# A minibinder against a GIY-YIG nuclease family protein

A binder at this site had to cover aromatic and other nonpolar side chains while accommodating the charged arginines around them. The target was a GIY-YIG nuclease family protein from Gammaproteobacteria, and the binder was a 74-residue helical design. All structures and outcomes described here were computed, not measured.

Target sequence: MPYFVYQITEPRQLELLQQFDSYKQARELARGKRAELGVNSAIQVRMIFARNNAEAEKLLSTPREERYIDEG

Starting binder: HRRRRILRRILRRIRRNPRRFRRRVRAAQRQLSASEFAVIMHLLHAAEAGDSADEVDLPDEDIEIARRVARRLL

Predicted starting complex, target first:
Amino acid sequence: MPYFVYQITEPRQLELLQQFDSYKQARELARGKRAELGVNSAIQVRMIFARNNAEAEKLLSTPREERYIDEG
Amino acid sequence: HRRRRILRRILRRIRRNPRRFRRRVRAAQRQLSASEFAVIMHLLHAAEAGDSADEVDLPDEDIEIARRVARRLL
Repeated sequence: MPYFVYQITEPRQLELLQQFDSYKQARELARGKRAELGVNSAIQVRMIFARNNAEAEKLLSTPREERYIDEG
Repeated sequence: HRRRRILRRILRRIRRNPRRFRRRVRAAQRQLSASEFAVIMHLLHAAEAGDSADEVDLPDEDIEIARRVARRLL
């Protein structure tokens, strides 16, 4: 199962940047992209472990049951 | 930070015996949602790679999932 690295833009556009078999390569791409975009960017970067693109995009969708306002 | 504390503890516990942890994840896999499986495998990979808690690239909403699943499997 690979890691998929997605860029998520408004309005809720998922763009696959790349997939990797290597955890470290996926993490490095995700961190590098976030550093390029900066903290004020509306663009999110997510990495996700999944069987394929369809599952990855399903997992990146808003969960139906769990919306928490997290205190910590 | 609570996130860092939670992740550091999980990573340490996985590292004590990663092969045993992998077997437990595989044994429980049918009872795990796709989200739960993805999160806990991410932590296993981070532990195997030697990542610190600060290097783990999980969103905050997944930290509670990680805590719950790790408690069941560790």

At the start, binder helix 3 lay against target M1, Y3, Y23, K24, M47 and F49. In the following loop, binder D51 and D57 formed salt bridges with target R27 and R34, respectively. Each candidate was compared with the parent sequence, meaning the best design up to that point.

## Helix 4 and the target's C-terminal segment

The first candidate carried R68W, replacing a helix 4 arginine that had no stable target contact. The modelled interaction got stronger, and the replacement was kept. The tryptophan rested against target R67 and Y68, while binder E36 gained a salt bridge to target R67. The broad ring probably supplied packing that outweighed contacts lost at target Y23 and K24.

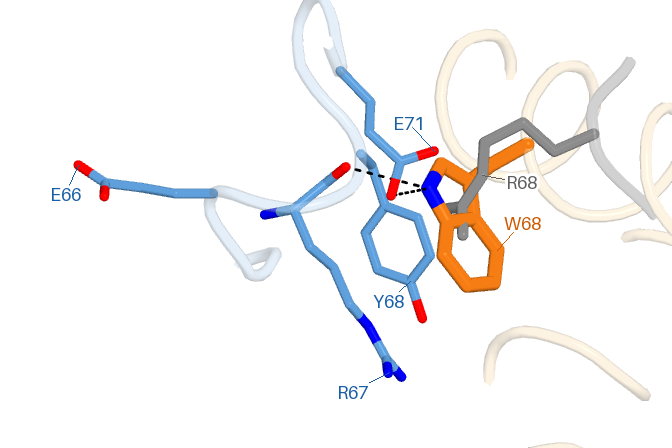
R68W is shown with the old side chain in gray, the new one in orange, and target E66, R67, Y68 and E71 in blue. These views use one predicted model apiece and draw its polar contacts as dashes; only those that persist from model to model count as bonds in the text.

R67F replaced the adjacent binder arginine, which grazed target Y68, D70 and E71. This candidate came out behind in the prediction. Phenylalanine found no lasting partner, and binder E36 lost its salt bridge. A positive charge may have better suited the nearby acidic residues.

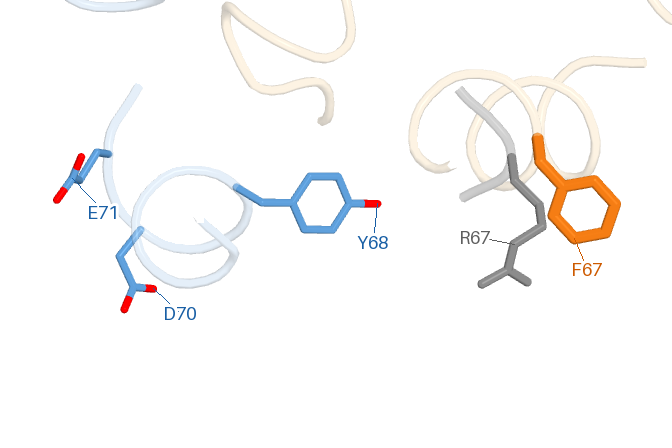
R67F is shown beside target Y68, D70 and E71.

S35D, E61D and W68R were combined. Binder S35 had brushed target L59, binder E61 had met target R64, and the tryptophan had covered target R67 and Y68. The modelled interaction weakened. Although binder D35 contacted target L59, the shorter D61 hardly reached its partner and the restored arginine made no stable contact. Losing the tryptophan likely contributed, given the first result.

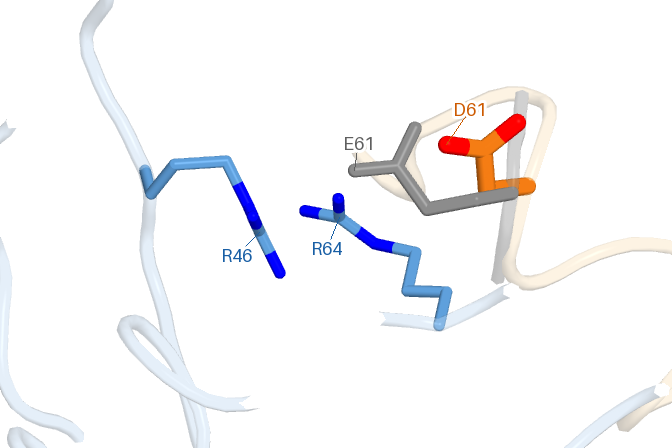
E61D is shown with target R46 and R64.

E64F replaced a glutamate lying against target Y68. The prediction was essentially unchanged, so the parent sequence stayed. Phenylalanine reached target I69 as well as Y68, but the added contact brought no evident benefit.

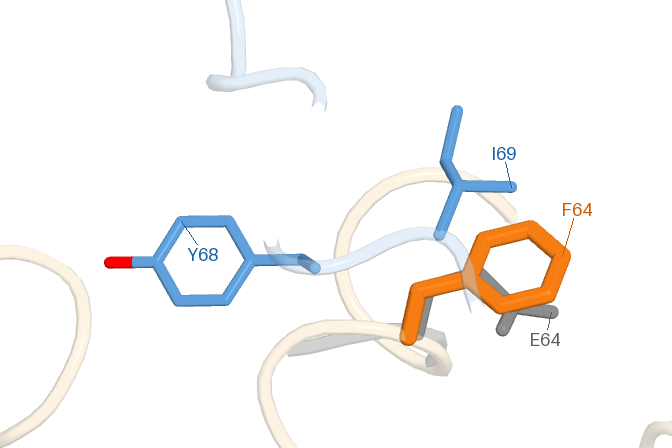
E64F appears next to target Y68 and I69.

I65V shortened another binder side chain touching target Y68. It came out ahead in the prediction and was carried forward. Valine contacted both target R64 and Y68, and binder R67 gained a salt bridge to target D70. Removing one carbon may have let helix 4 settle more favorably.

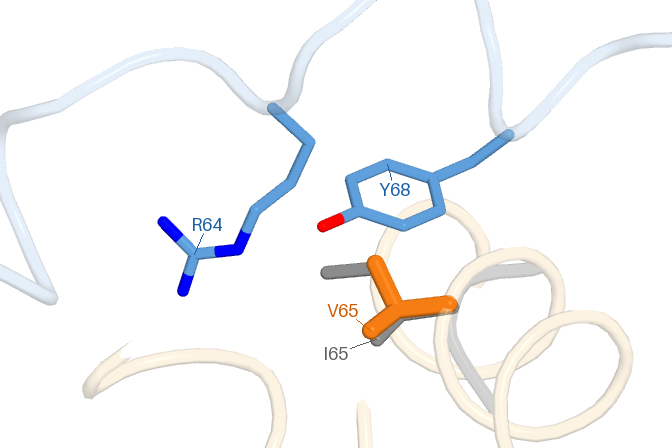
I65V is shown with target R64 and Y68.

## Helix 3 and the aromatic patch

H42N replaced a histidine nestled against target Y3, Y23 and M47. The modelled interaction got weaker. Asparagine only skimmed the two tyrosines, suggesting that its small amide could not fill the ring's place.

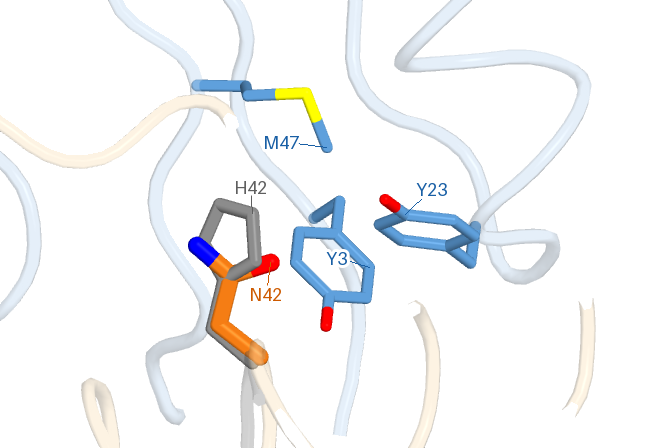
H42N is shown among target Y3, Y23 and M47.

H42I put a branched hydrocarbon at the same site, and it fell behind in the prediction. Isoleucine kept all three partners and added target F49, but contacts elsewhere with target M1, R27 and R31 were lost. Its shape may have shifted the binder in a way that the flat histidine did not.

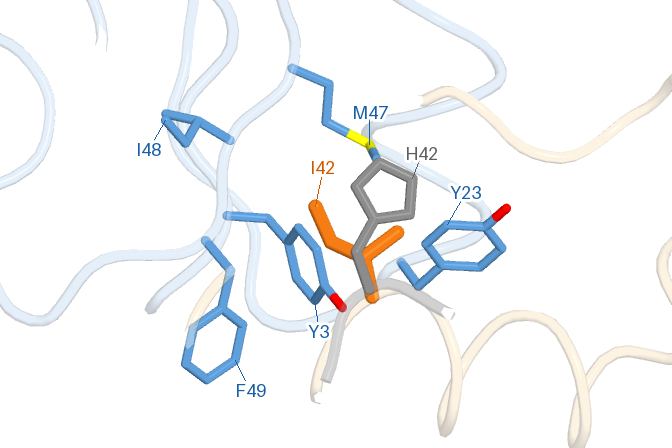
H42I appears with target Y3, Y23, M47, I48 and F49.

M41E replaced a methionine resting on target F49. The result was a weaker modelled interaction. Glutamate still touched that ring, so the likely cost was partly withdrawing a charge from water without a compensating partner.

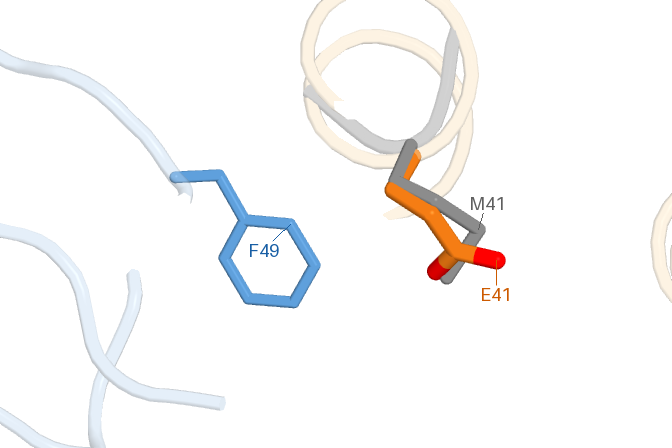
M41E is shown beside target F49.

## The loop, helix 4 and the target's arginines

S35A, E55K and D62N came together. Binder S35 had touched target R64, binder E55 had formed a salt bridge with target R31, and binder D62 had bridged to target R46 and R64. The candidate came out behind in the prediction. Those bridges vanished, with the lysine only grazing target R31 and the alanine grazing target L59. Lost charge pairing was a plausible cause, although no replacement was isolated.

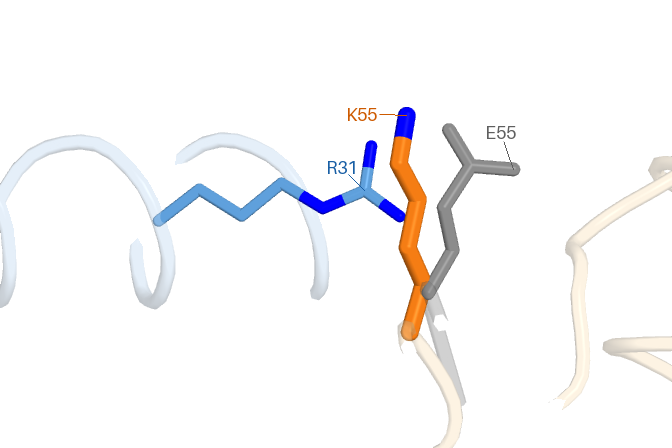
E55K is shown near target R31.

E61Q removed the charge from a glutamate lying against target R64. The modelled interaction held about level, and the replacement was not kept. Glutamine preserved the contact and hydrogen-bonded to that arginine's backbone, so this binder charge appeared dispensable.

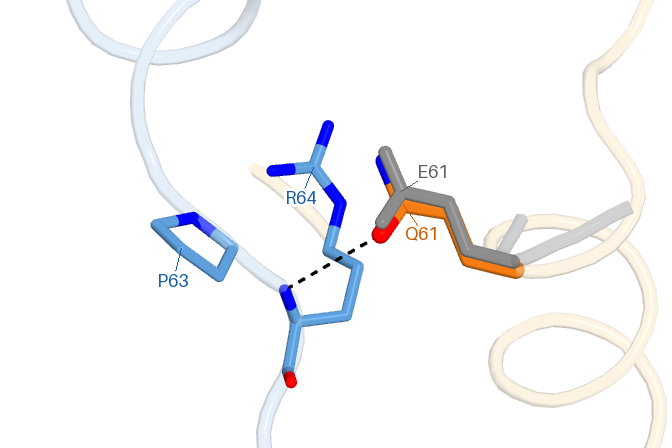
E61Q appears with target P63 and R64.

## Packing along helices 3 and 4

A38L, H42Y and W68D altered, respectively, the alanine on target F49, the histidine on target Y3, Y23 and M47, and the tryptophan on target R67 and Y68. This candidate fell far behind in the prediction and could not be placed reliably on the target. Crowding on helix 3 and loss of the tryptophan were possible causes, but no contacts were available to distinguish them.

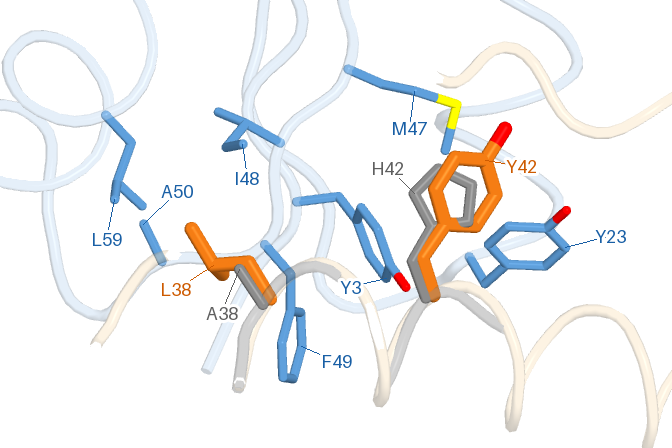
H42Y and A38L are overlaid on the parent sequence's pose near target Y3, Y23, M47, F49 and L59.

A38V alone enlarged the alanine facing target F49. The modelled interaction weakened. Valine kept that contact and reached target L59, but binder R67 lost its bridge to target D70. The extra bulk perhaps hindered the helix's close approach.

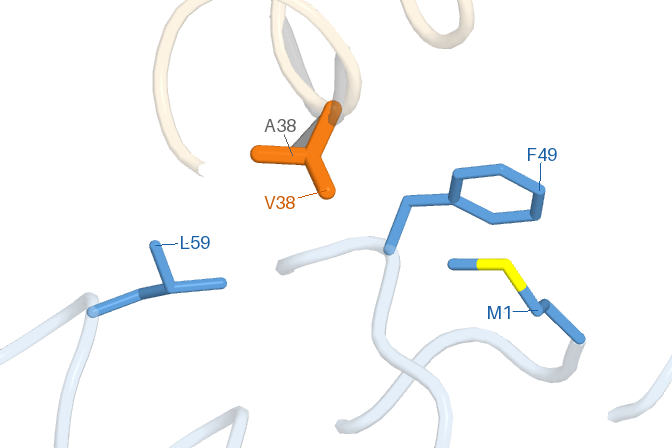
A38V is shown with target M1, F49 and L59.

The next candidate combined A34E, P59D and V65I. The alanine had lightly touched target E55 and L59, the proline had met target R46, and the valine had contacted target R64 and Y68. The modelled interaction became much weaker, with no dependable binding geometry. Beyond reversing an earlier gain, these replacements may have introduced repulsion from target E55 and loosened the binder's loop.

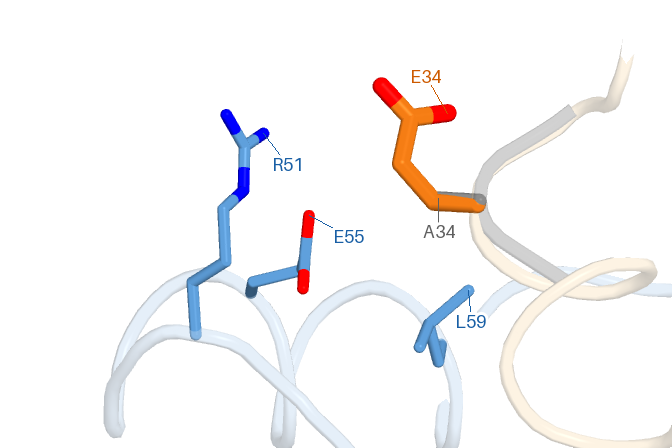
A34E is overlaid on the parent sequence's pose near target R51, E55 and L59.

V65A trimmed the valine that contacted target R64 and Y68. It came out behind in the prediction. Alanine retained only the tyrosine contact. With isoleucine also less favored, this position seemed to suit an intermediate size.

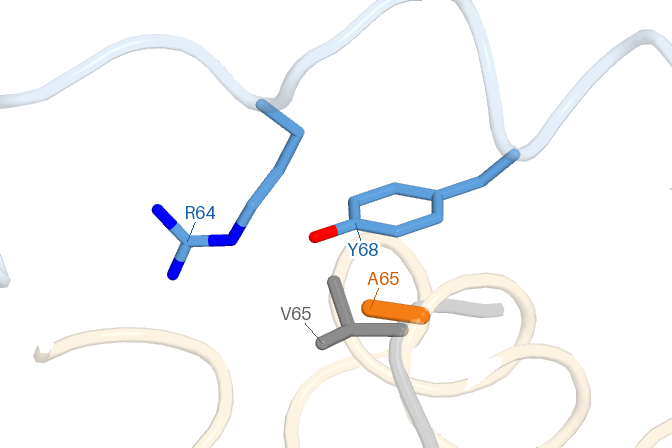
V65A appears beside target R64 and Y68.

S35M, E36V and A49V all lay on helix 3. The serine had touched target R64, the glutamate had a salt bridge to target R67 and a hydrogen bond to target Y68, and the alanine had met target Y23 and K24. Together they weakened the modelled interaction. All three positions still packed against the target, but valine could make neither of the glutamate's polar bonds, which may explain part of the decline.

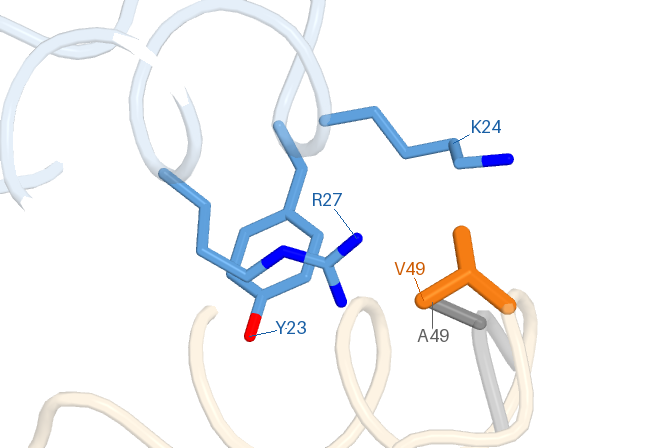
A49V is shown with target Y23, K24 and R27.

H1N, S35A and A38S replaced a histidine without a stable target partner, the serine on target R64 and the alanine on target F49. This candidate came out ahead in the prediction and became the parent sequence. Binder N1 remained unengaged, the new alanine kept target R64, and binder S38 hydrogen-bonded to the backbone of target F49. That bond, made with little added bulk, offered a plausible explanation, though A38S was never tested alone.

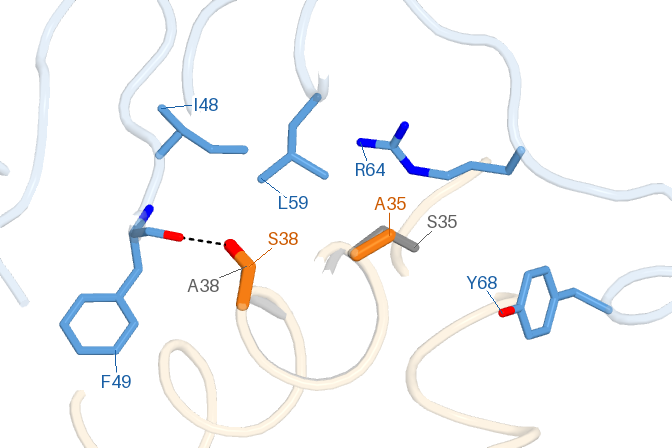
A38S and S35A are shown with target I48, F49, L59, R64 and Y68.

H42Y, V65I and W68R changed the histidine on target Y3, Y23 and M47, the valine on target R64 and Y68, and the tryptophan on target R67 and Y68. A far weaker modelled interaction followed. The new tyrosine missed target M47, neither helix 4 replacement held a stable contact, and binder E36 lost its bonds. The hold on the target's C-terminal segment appeared to have loosened, consistent with undoing two earlier gains.

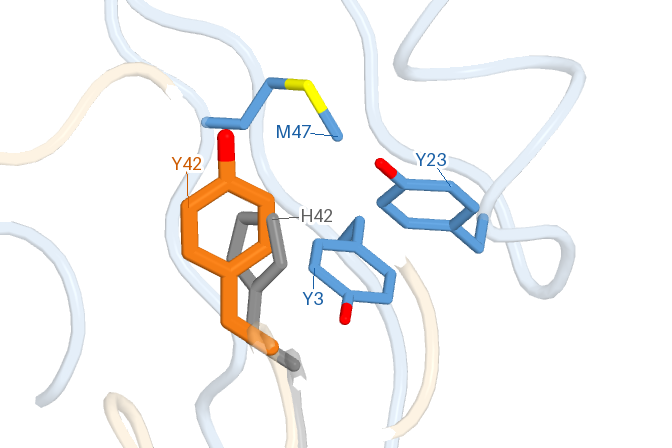
H42Y appears among target Y3, Y23 and M47.

E61T, V65F and R67H all lay on helix 4. The glutamate had touched target R64, the valine had met target R64 and Y68, and the arginine had hydrogen-bonded to the backbone of target Y68. The prediction put this candidate behind. Phenylalanine kept both partners, but threonine scarcely reached target R64, histidine made no lasting contact, and binder E36 lost its polar bonds. Shorter reach or added bulk could each have contributed.

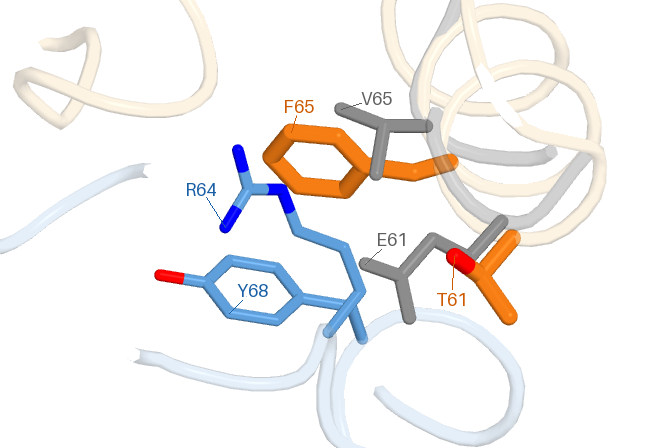
V65F and E61T are shown beside target R64 and Y68.

A34T replaced an alanine lying against target E55. The candidate came out about even in the prediction and was not retained. Threonine added a contact with target L59, suggesting room for a slightly larger side chain but little reward for it.

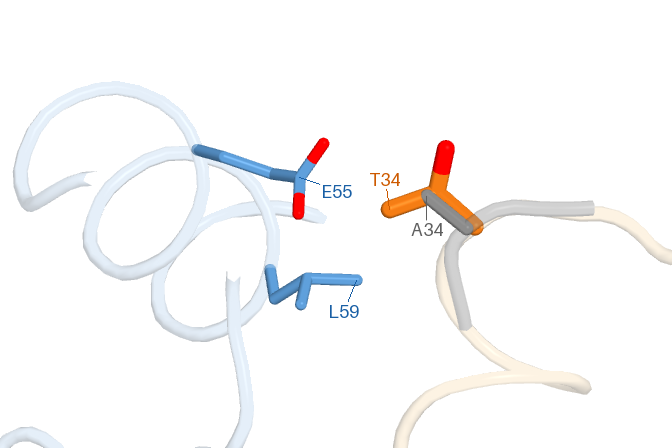
A34T is shown with target E55 and L59.

## The whole interface

The best design carried H1N, S35A, A38S, I65V and R68W. It came out far ahead of the starting binder in the prediction, with a confidently modelled interface.

Final binder: NRRRRILRRILRRIRRNPRRFRRRVRAAQRQLSAAEFSVIMHLLHAAEAGDSADEVDLPDEDIEVARWVARRLL

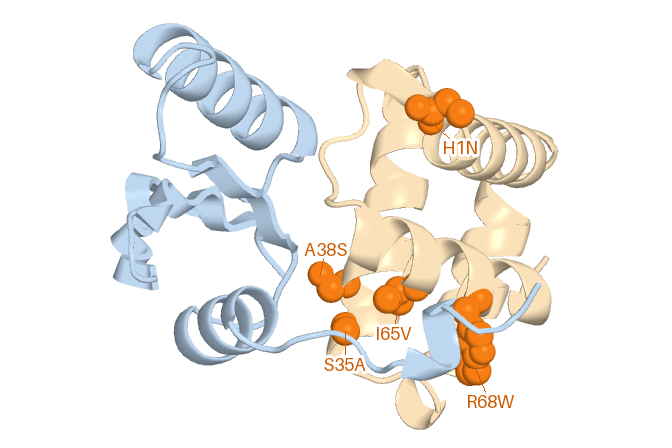
The final complex is shown with the target in pale blue, the binder in pale orange, and side chains that differ from the start as orange spheres.

On binder helix 3, the predictions favored methionine at 41 and histidine at 42 against the target's aromatic patch, alongside the unvaried H45. Binder position 38 suited a small residue, with serine able to bond to the backbone of target F49. On helix 4, they favored tryptophan at 68 against target R67 and Y68, valine at 65 against target R64 and Y68, and arginine at 67. Acidic binder residues at 36, 51, 55, 57 and 62 paired with target arginines, although none was varied alone.

The predictions disfavored a negative charge at binder position 41, asparagine or isoleucine at 42, hydrophobic bulk at 38, a larger or smaller residue than valine at 65, and combinations that removed the acidic partners of target arginines. Side chains that fitted their site while preserving the surrounding polar bonds generally fared better than those that simply touched more of the target.